# Substitutions in a minibinder for an AraC effector-binding domain

The target is an AraC effector-binding domain-containing protein from Hyphomicrobiales.

Target sequence: MEIETISMPELVCIGLSVRGAWHELPEKVPAGWQRLFAATGDAEHFLEVSRKQPDGAYIEFLGFLASRKTEIPPGLERHVVAAGRYLRLVHEGPLAEIADGFARLHAHAAATGVRLGDLKLDFGYRRGLPDTPHELYVAVEQTPPALGGPAPGSSG

Starting minibinder: MKNVFLQTPYGLIQLIVKDGRIVKLIVLASSFPITPENVARYREALQRVLEEARRRGEEASDEELRRVLEELMEEDEAEYEAAEAQ

In silico complex, binder last:
Amino acid sequence: MEIETISMPELVCIGLSVRGAWHELPEKVPAGWQRLFAATGDAEHFLEVSRKQPDGAYIEFLGFLASRKTEIPPGLERHVVAAGRYLRLVHEGPLAEIADGFARLHAHAAATGVRLGDLKLDFGYRRGLPDTPHELYVAVEQTPPALGGPAPGSSG
Amino acid sequence: MKNVFLQTPYGLIQLIVKDGRIVKLIVLASSFPITPENVARYREALQRVLEEARRRGEEASDEELRRVLEELMEEDEAEYEAAEAQ
């Protein structure tokens, strides 16, 4: 199983968001999937977009890849993930072990000096949430070009 | 091996390119049903863009590939909609 760095364009997704504290996610996320599956008749392949917020809460977007021309089913919304770079891993194990896959991505980043951000993508979900292969992505933190001075207080 | 992702208003397509050849084309999303004939046309047209750039001593930009793909998908989406109306 190879870990690779990959550039992704902007991703257009359709689905719904679930917001909660870490201890609320074990109930809210499965309920979110049930709502999503009920609202999508034809979609077969789903993803989870996960962001950790500054206040410690999580926003979990559950949905499917789409395009700007795709019709939005009632009760769902469009979500756009900005273009960026990611570490990528194919997870062949059961869903219960997906966290181990993300841990491997973090370990690889530490070993190779790559800084990671708070955005995670998890592709491979199917209706009923069976054990299927997943592609796991963790955003690489963009380092802006160095500026000619310190960041503070140089207002004009 | 090189992964190229092409996002258009009509869909998202991943190319896997090796030695200047498209070895795989994956439709990740589309606003209309994509047929095997559509896929074959996209692969062929995008392969020609890669070959043309190489003839100039260049690599095709993702934006050039994306623009070609967008035009093809726009045509196919229009044909799909016309067929649905009949």

All structures and outcomes here are computed, and none has been confirmed by experiment.

## 1. F5N/Y10F

The starting design is the first baseline. Its Phe5, in strand 1, rests against target Ile6, Met8 and Pro9, and its loop residue Tyr10 against target Lys69. Is binding predicted to improve with F5N/Y10F?

Prediction: No, it is far worse. No reliable pose emerges. Losing a nonpolar ring at position 5 is a plausible cause, but the two substitutions cannot be separated.

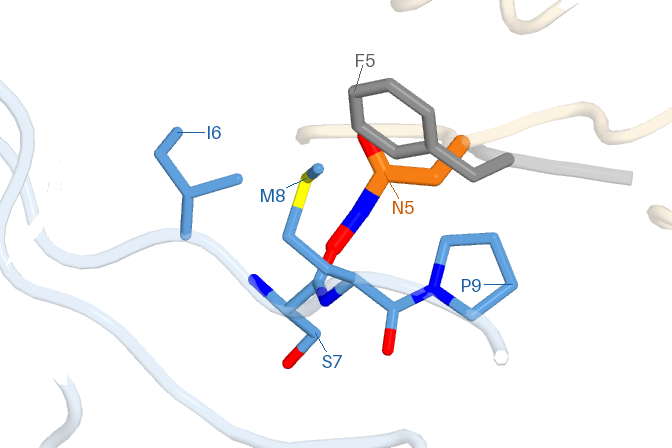
F5N beside target Ile6, Met8 and Pro9, with the old side chain gray, the new one orange and target residues blue. The close-ups each come from a single predicted structure, whose polar contacts are dashed; the text goes by what most predictions agree on, which may be fewer bonds.

## 2. F5Y

F5Y adds a hydroxyl to the binder ring that meets target Ile6, Met8 and Pro9. Claim: this design outperforms the baseline. Agree or disagree?

Prediction: Disagree; modelled binding is much weaker. The binder's placement is uncertain, but this nonpolar patch may accommodate a hydroxyl poorly.

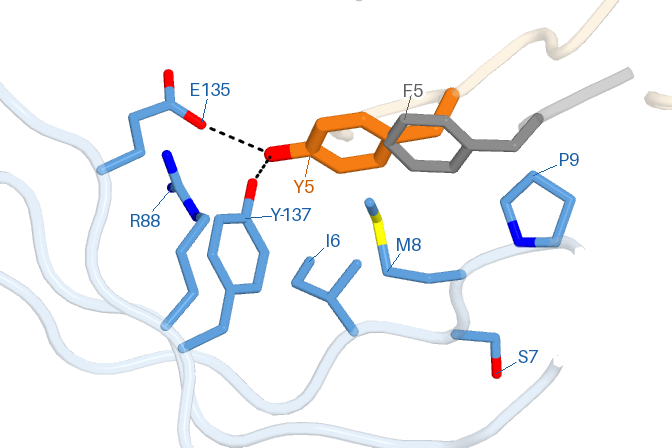
F5Y near target Ile6, Met8, Pro9 and Tyr137.

## 3. L12F/L28N

Binder Leu12 in strand 2 and Leu28 in strand 3 both touch target Leu65. Can L12F/L28N be made without losing predicted binding?

Prediction: No, a large drop is expected. The complex has no dependable pose. Extra bulk at 12, polarity at 28, or both could disrupt the leucine cluster.

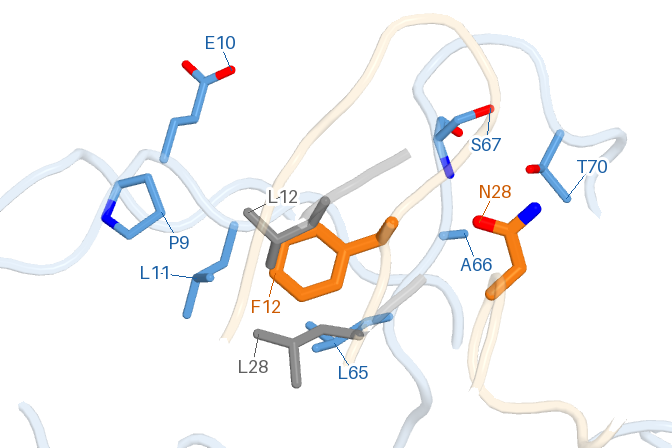
L12F/L28N around target Leu11, Leu65 and Ala66.

## 4. Q7Y

Binder Gln7, in strand 1, lies against target Pro9. Does Q7Y improve modelled binding?

Prediction: No, it makes it far worse. Aromatic rings often stack well on proline, yet this design finds no convincing placement, perhaps because tyrosine is too bulky here.

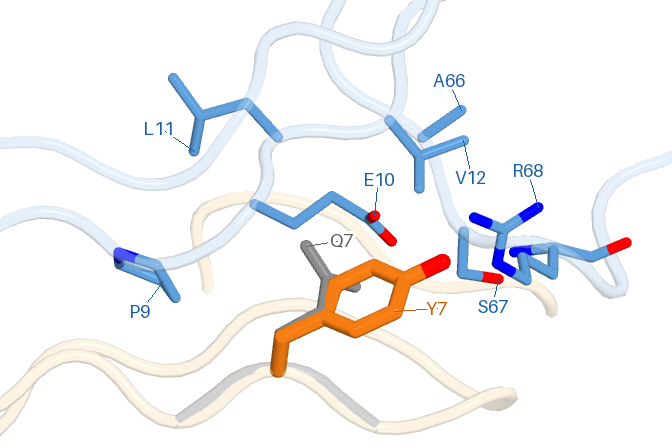
Q7Y overlaid on the baseline pose, near target Pro9, Ala66 and Arg68.

## 5. Q7N/S30A

Binder Gln7 contacts target Pro9, while Ser30, in binder strand 3, grazes target Thr70. Claim: Q7N/S30A improves on the baseline. Agree or disagree?

Prediction: Disagree; computed binding falls sharply. No clear pose results. Asparagine keeps the amide but may lack the reach, and the lost serine hydroxyl could also matter.

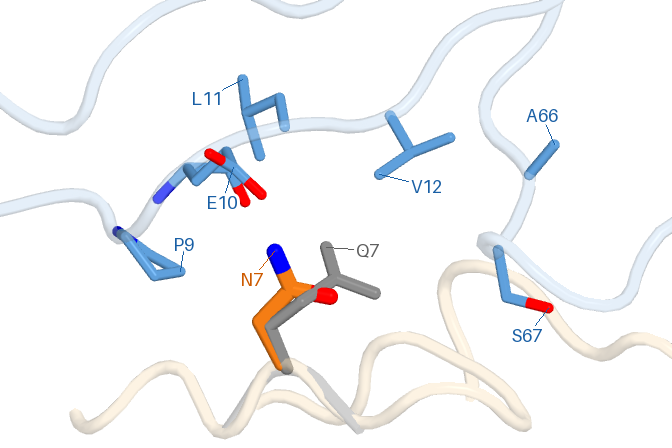
Q7N overlaid on the baseline pose, near target Pro9 and Ala66.

## 6. Q7H/L28D

Binder Gln7 and Leu28 touch target Pro9 and Leu65, respectively. Is Q7H/L28D expected to preserve binding?

Prediction: No, binding likely drops steeply. The pose is unresolved. A carboxylate beside target Leu65 would probably be costly, though the histidine may contribute.

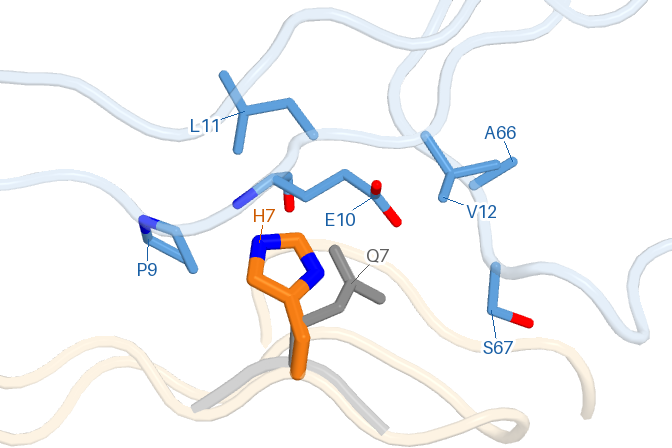
Q7H overlaid on the baseline pose, near target Pro9, Glu10 and Ala66.

## 7. F5L/G11H

Binder Phe5 covers target Ile6, Met8 and Pro9, and Gly11, in binder strand 2, brushes target Ser67. Is predicted binding better with F5L/G11H?

Prediction: No, it is worse. There is no trustworthy pose. Leucine may cover the patch less fully, or histidine may crowd a spot suited to glycine.

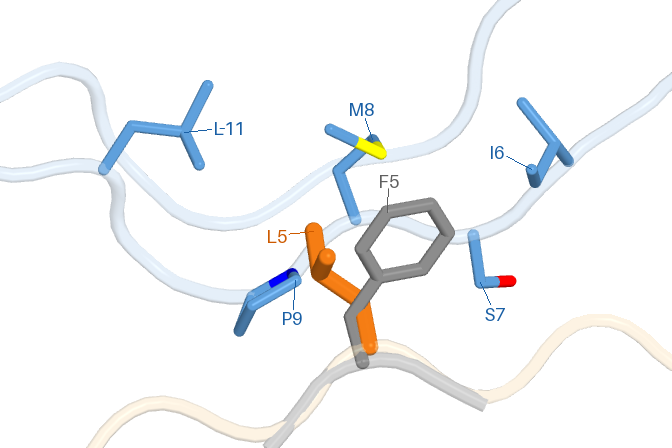
F5L overlaid on the baseline pose, near target Ile6, Met8 and Pro9.

## 8. F5I

F5I replaces the binder's ring over target Ile6, Met8 and Pro9 with a branched aliphatic side chain. Claim: this beats the baseline. Agree or disagree?

Prediction: Disagree; binding is expected to weaken. Although the pose is uncertain, this single substitution suggests that nonpolar character is not enough, and that size or flatness matters too.

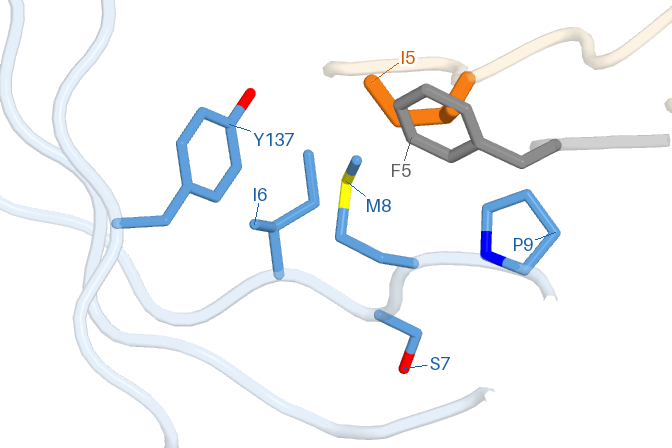
F5I beside target Ile6, Met8, Pro9 and Tyr137.

## 9. Y10W

Binder Tyr10 leans on target Lys69 from its loop. Can Y10W be introduced without sacrificing predicted binding?

Prediction: Yes, binding should improve. Binder Trp10 keeps the contact, and its broader ring may cover more of the lysine's long side chain. Y10W joins the baseline.

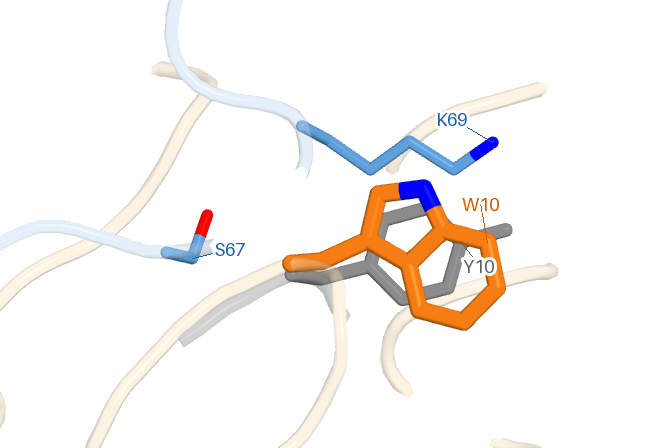
Y10W beside target Ser67 and Lys69.

## 10. P9Y/S30Y

The binder's loop residue Pro9 touches target Lys69, and its backbone hydrogen-bonds to target Ser67 and the backbones of Arg68 and Lys69. Binder Ser30 skims target Thr70. Does P9Y/S30Y strengthen computed binding?

Prediction: No, it weakens it greatly. No reliable arrangement appears. Proline may hold the loop in shape for those hydrogen bonds, though bulk at 30 could also hurt.

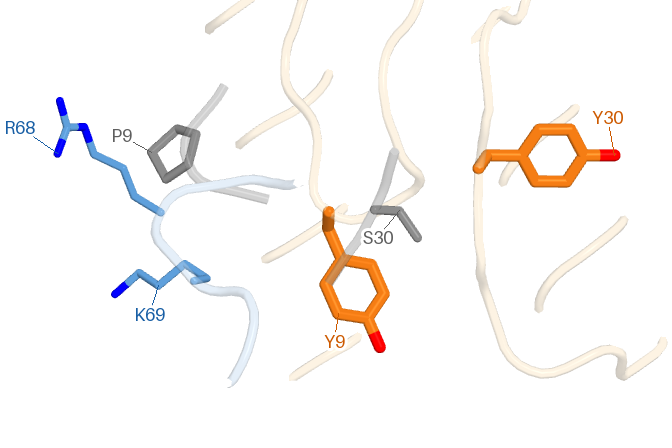
P9Y/S30Y overlaid on the baseline pose, near target Arg68 and Lys69.

## 11. Q7M/L28M

In this baseline, binder Gln7 touches target Pro9 and hydrogen-bonds to the backbone of target Ala66. Binder Leu28 meets target Leu65. Claim: Q7M/L28M is an improvement. Agree or disagree?

Prediction: Disagree; modelled binding is far poorer. The placement is doubtful. Methionine cannot reproduce glutamine's hydrogen bond, and may also fit less snugly at 28.

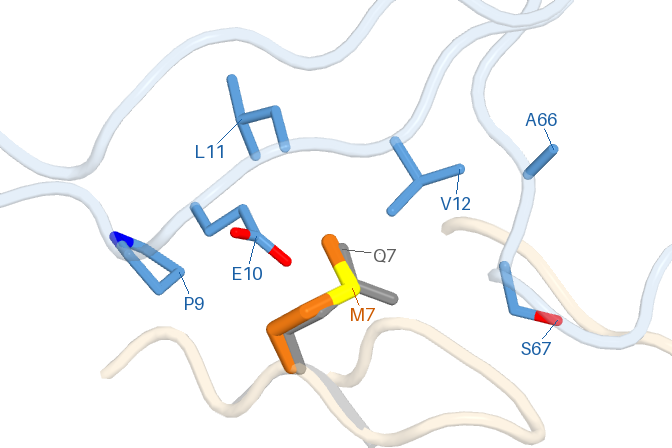
Q7M overlaid on the baseline pose, near target Pro9 and Ala66.

## 12. Q7E/Q14R

Binder Gln7 contacts target Pro9 and Ala66, whereas Gln14, in binder strand 2, has no consistent target partner. Should predicted binding hold up under Q7E/Q14R?

Prediction: Yes, it should improve greatly. Binder Arg14 forms a salt bridge with target Glu135, and binder Glu7 stays against target Pro9. Each also nears a like charge, target Arg88 and Glu10 respectively. The bridge may outweigh those repulsions, but neither substitution is tested alone. Both enter the baseline.

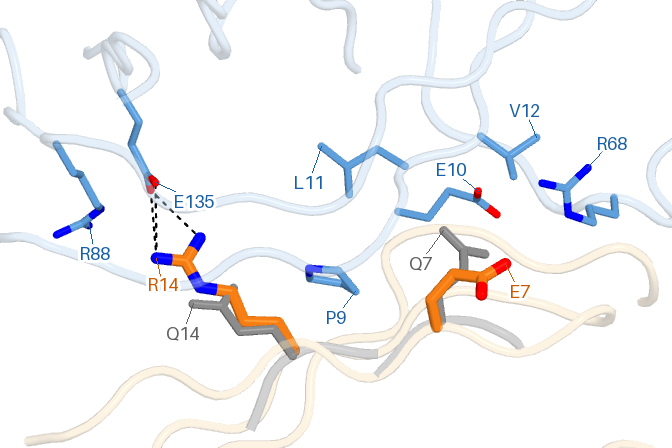
Q7E/Q14R among target Pro9, Glu10, Arg68, Arg88 and Glu135.

## 13. T8H/W10L

Binder Thr8, in strand 1, only grazes target Ser67, and binder Trp10 lies along target Lys69. Is T8H/W10L expected to bind better?

Prediction: No, worse. Binder His8 has no lasting target contact, while Leu10 still touches target Lys69. The smaller surface at 10 may matter, as may losing threonine, which favors strands.

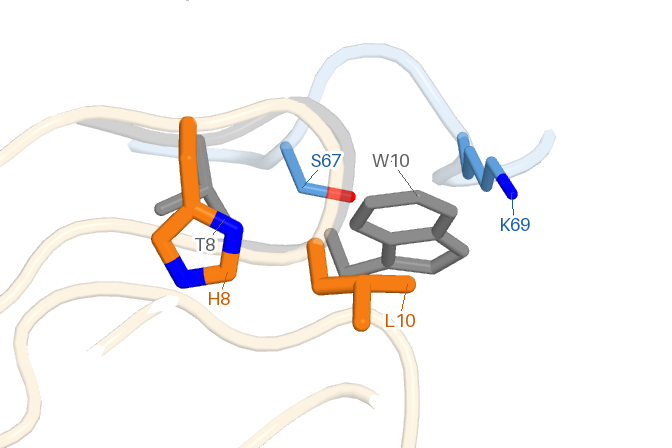
T8H/W10L beside target Ser67 and Lys69.

## 14. T8S/S30T

Binder Thr8 and Ser30 make only marginal contact with target Ser67 and Thr70, respectively. Claim: T8S/S30T surpasses the baseline. Agree or disagree?

Prediction: Disagree; predicted binding is much worse. No dependable pose remains, and such light contacts do not explain so large a loss.

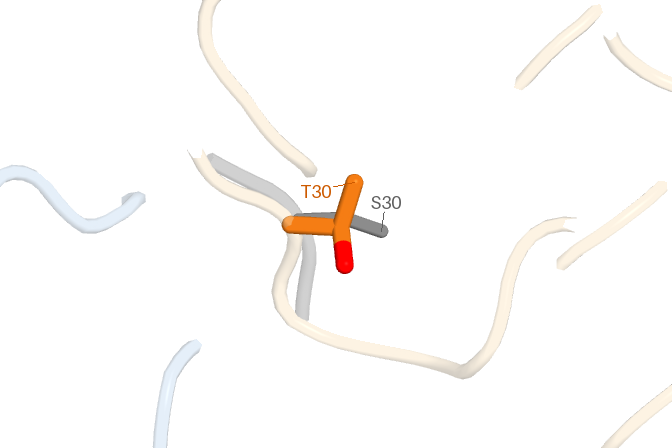
S30T overlaid on the baseline pose, with no target residue near enough to draw.

## 15. F5W/W10E

Binder Phe5 sits on target Ile6, Met8 and Pro9, and binder Trp10 on target Lys69. Can F5W/W10E be made at no cost to modelled binding?

Prediction: Yes, binding is expected to improve. Binder Trp5 leaves target Ile6, keeps Met8 and Pro9, and reaches Leu11 and Phe123. Binder Glu10 forms a salt bridge with target Lys69.

Elsewhere, binder Pro9 loses its hydrogen bond to target Ser67 but settles against Arg68. Binder Leu28 gains contact with target His45, and Glu77, in binder helix 2, with target Lys69. Wider nonpolar coverage, charge pairing or both may account for the gain. The pair is carried forward.

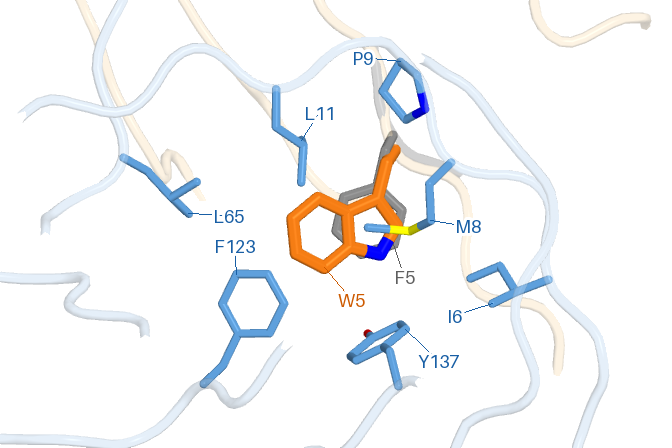
F5W among target Ile6, Met8, Pro9, Leu11 and Phe123.

## 16. W5Y/A29S

Binder Trp5 spans target Met8, Pro9, Leu11 and Phe123, and Ala29, in binder strand 3, touches target Leu65 and Ala66. Does W5Y/A29S raise predicted affinity?

Prediction: No, it lowers it sharply. The pose becomes unreliable. As design 2 suggests, tyrosine may suit position 5 poorly, though serine also brings a hydroxyl to a nonpolar contact.

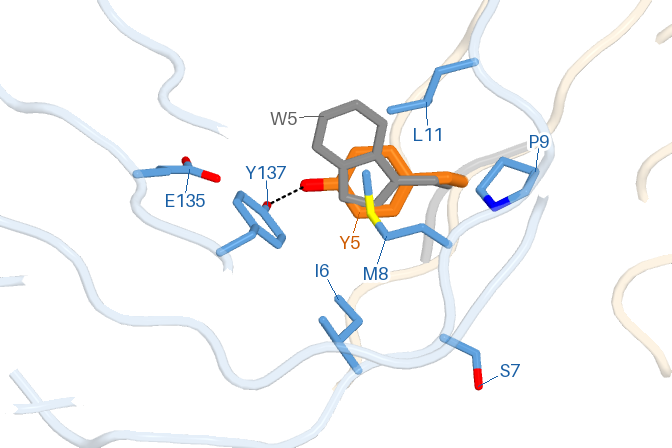
W5Y beside target Met8, Pro9 and Leu11.

## 17. N3F/E7W

Binder Asn3, in strand 1, now hydrogen-bonds to target Glu4. Binder Glu7 touches target Pro9 and forms a salt bridge with target Arg68. Claim: N3F/E7W betters the baseline. Agree or disagree?

Prediction: Disagree; computed binding is far weaker. No credible placement emerges. Losing either polar interaction could be responsible, and tryptophan may be too bulky at 7.

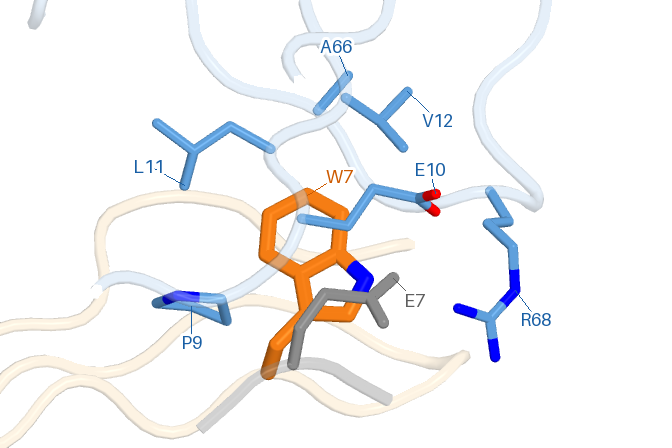
E7W near target Pro9, Glu10 and Arg68.

## 18. N3L/P9E

Binder Asn3 hydrogen-bonds to target Glu4, while binder Pro9 rests on target Arg68 and shares a backbone hydrogen bond with it. Can N3L/P9E be adopted without a predicted loss?

Prediction: No, binding likely falls a long way. Binder Leu3 meets target Ile6 and Arg88, and binder Glu9 forms a salt bridge with target Arg68. Both hydrogen bonds disappear, and the new contacts apparently fail to compensate.

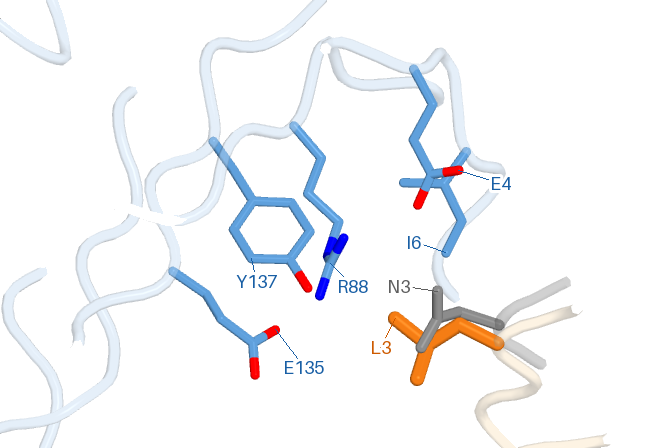
N3L near target Glu4, Ile6 and Arg88.

## The final design and what the target favors

Design 15 is the best overall. It carries F5W/Q7E/Y10E/Q14R relative to the start and is predicted to bind far better, with a confidently modelled interface.

Final sequence: MKNVWLETPEGLIRLIVKDGRIVKLIVLASSFPITPENVARYREALQRVLEEARRRGEEASDEELRRVLEELMEEDEAEYEAAEAQ

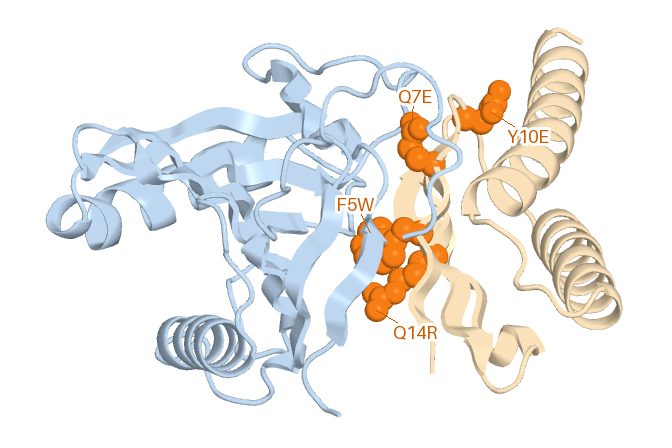
The final complex, with the target pale blue, the binder pale orange and side chains that differ from the start as orange spheres.

The predictions favor a large aromatic side chain at binder position 5, where tryptophan covers target Met8, Pro9, Leu11 and Phe123. They also favor keeping the binder's nonpolar Leu12, Leu28 and Ala29 around target Leu65.

Around these patches, the preferred design pairs opposite charges: binder Glu7 with target Arg68, binder Glu10 and Glu77 with target Lys69, and binder Arg14 with target Glu135. Binder Asn3 and Pro9 supply hydrogen bonds, and binder Ser31 also touches target Lys69. The retained substitutions arrive in pairs, so their individual contributions remain unknown.

The predictions argue most directly against tyrosine or isoleucine at binder position 5 and tyrosine at 7. Paired substitutions also caution against polar side chains facing target Leu65, replacing binder Asn3 or Pro9, and assuming that binder Thr8 and Ser30 are free to change because they make so little contact.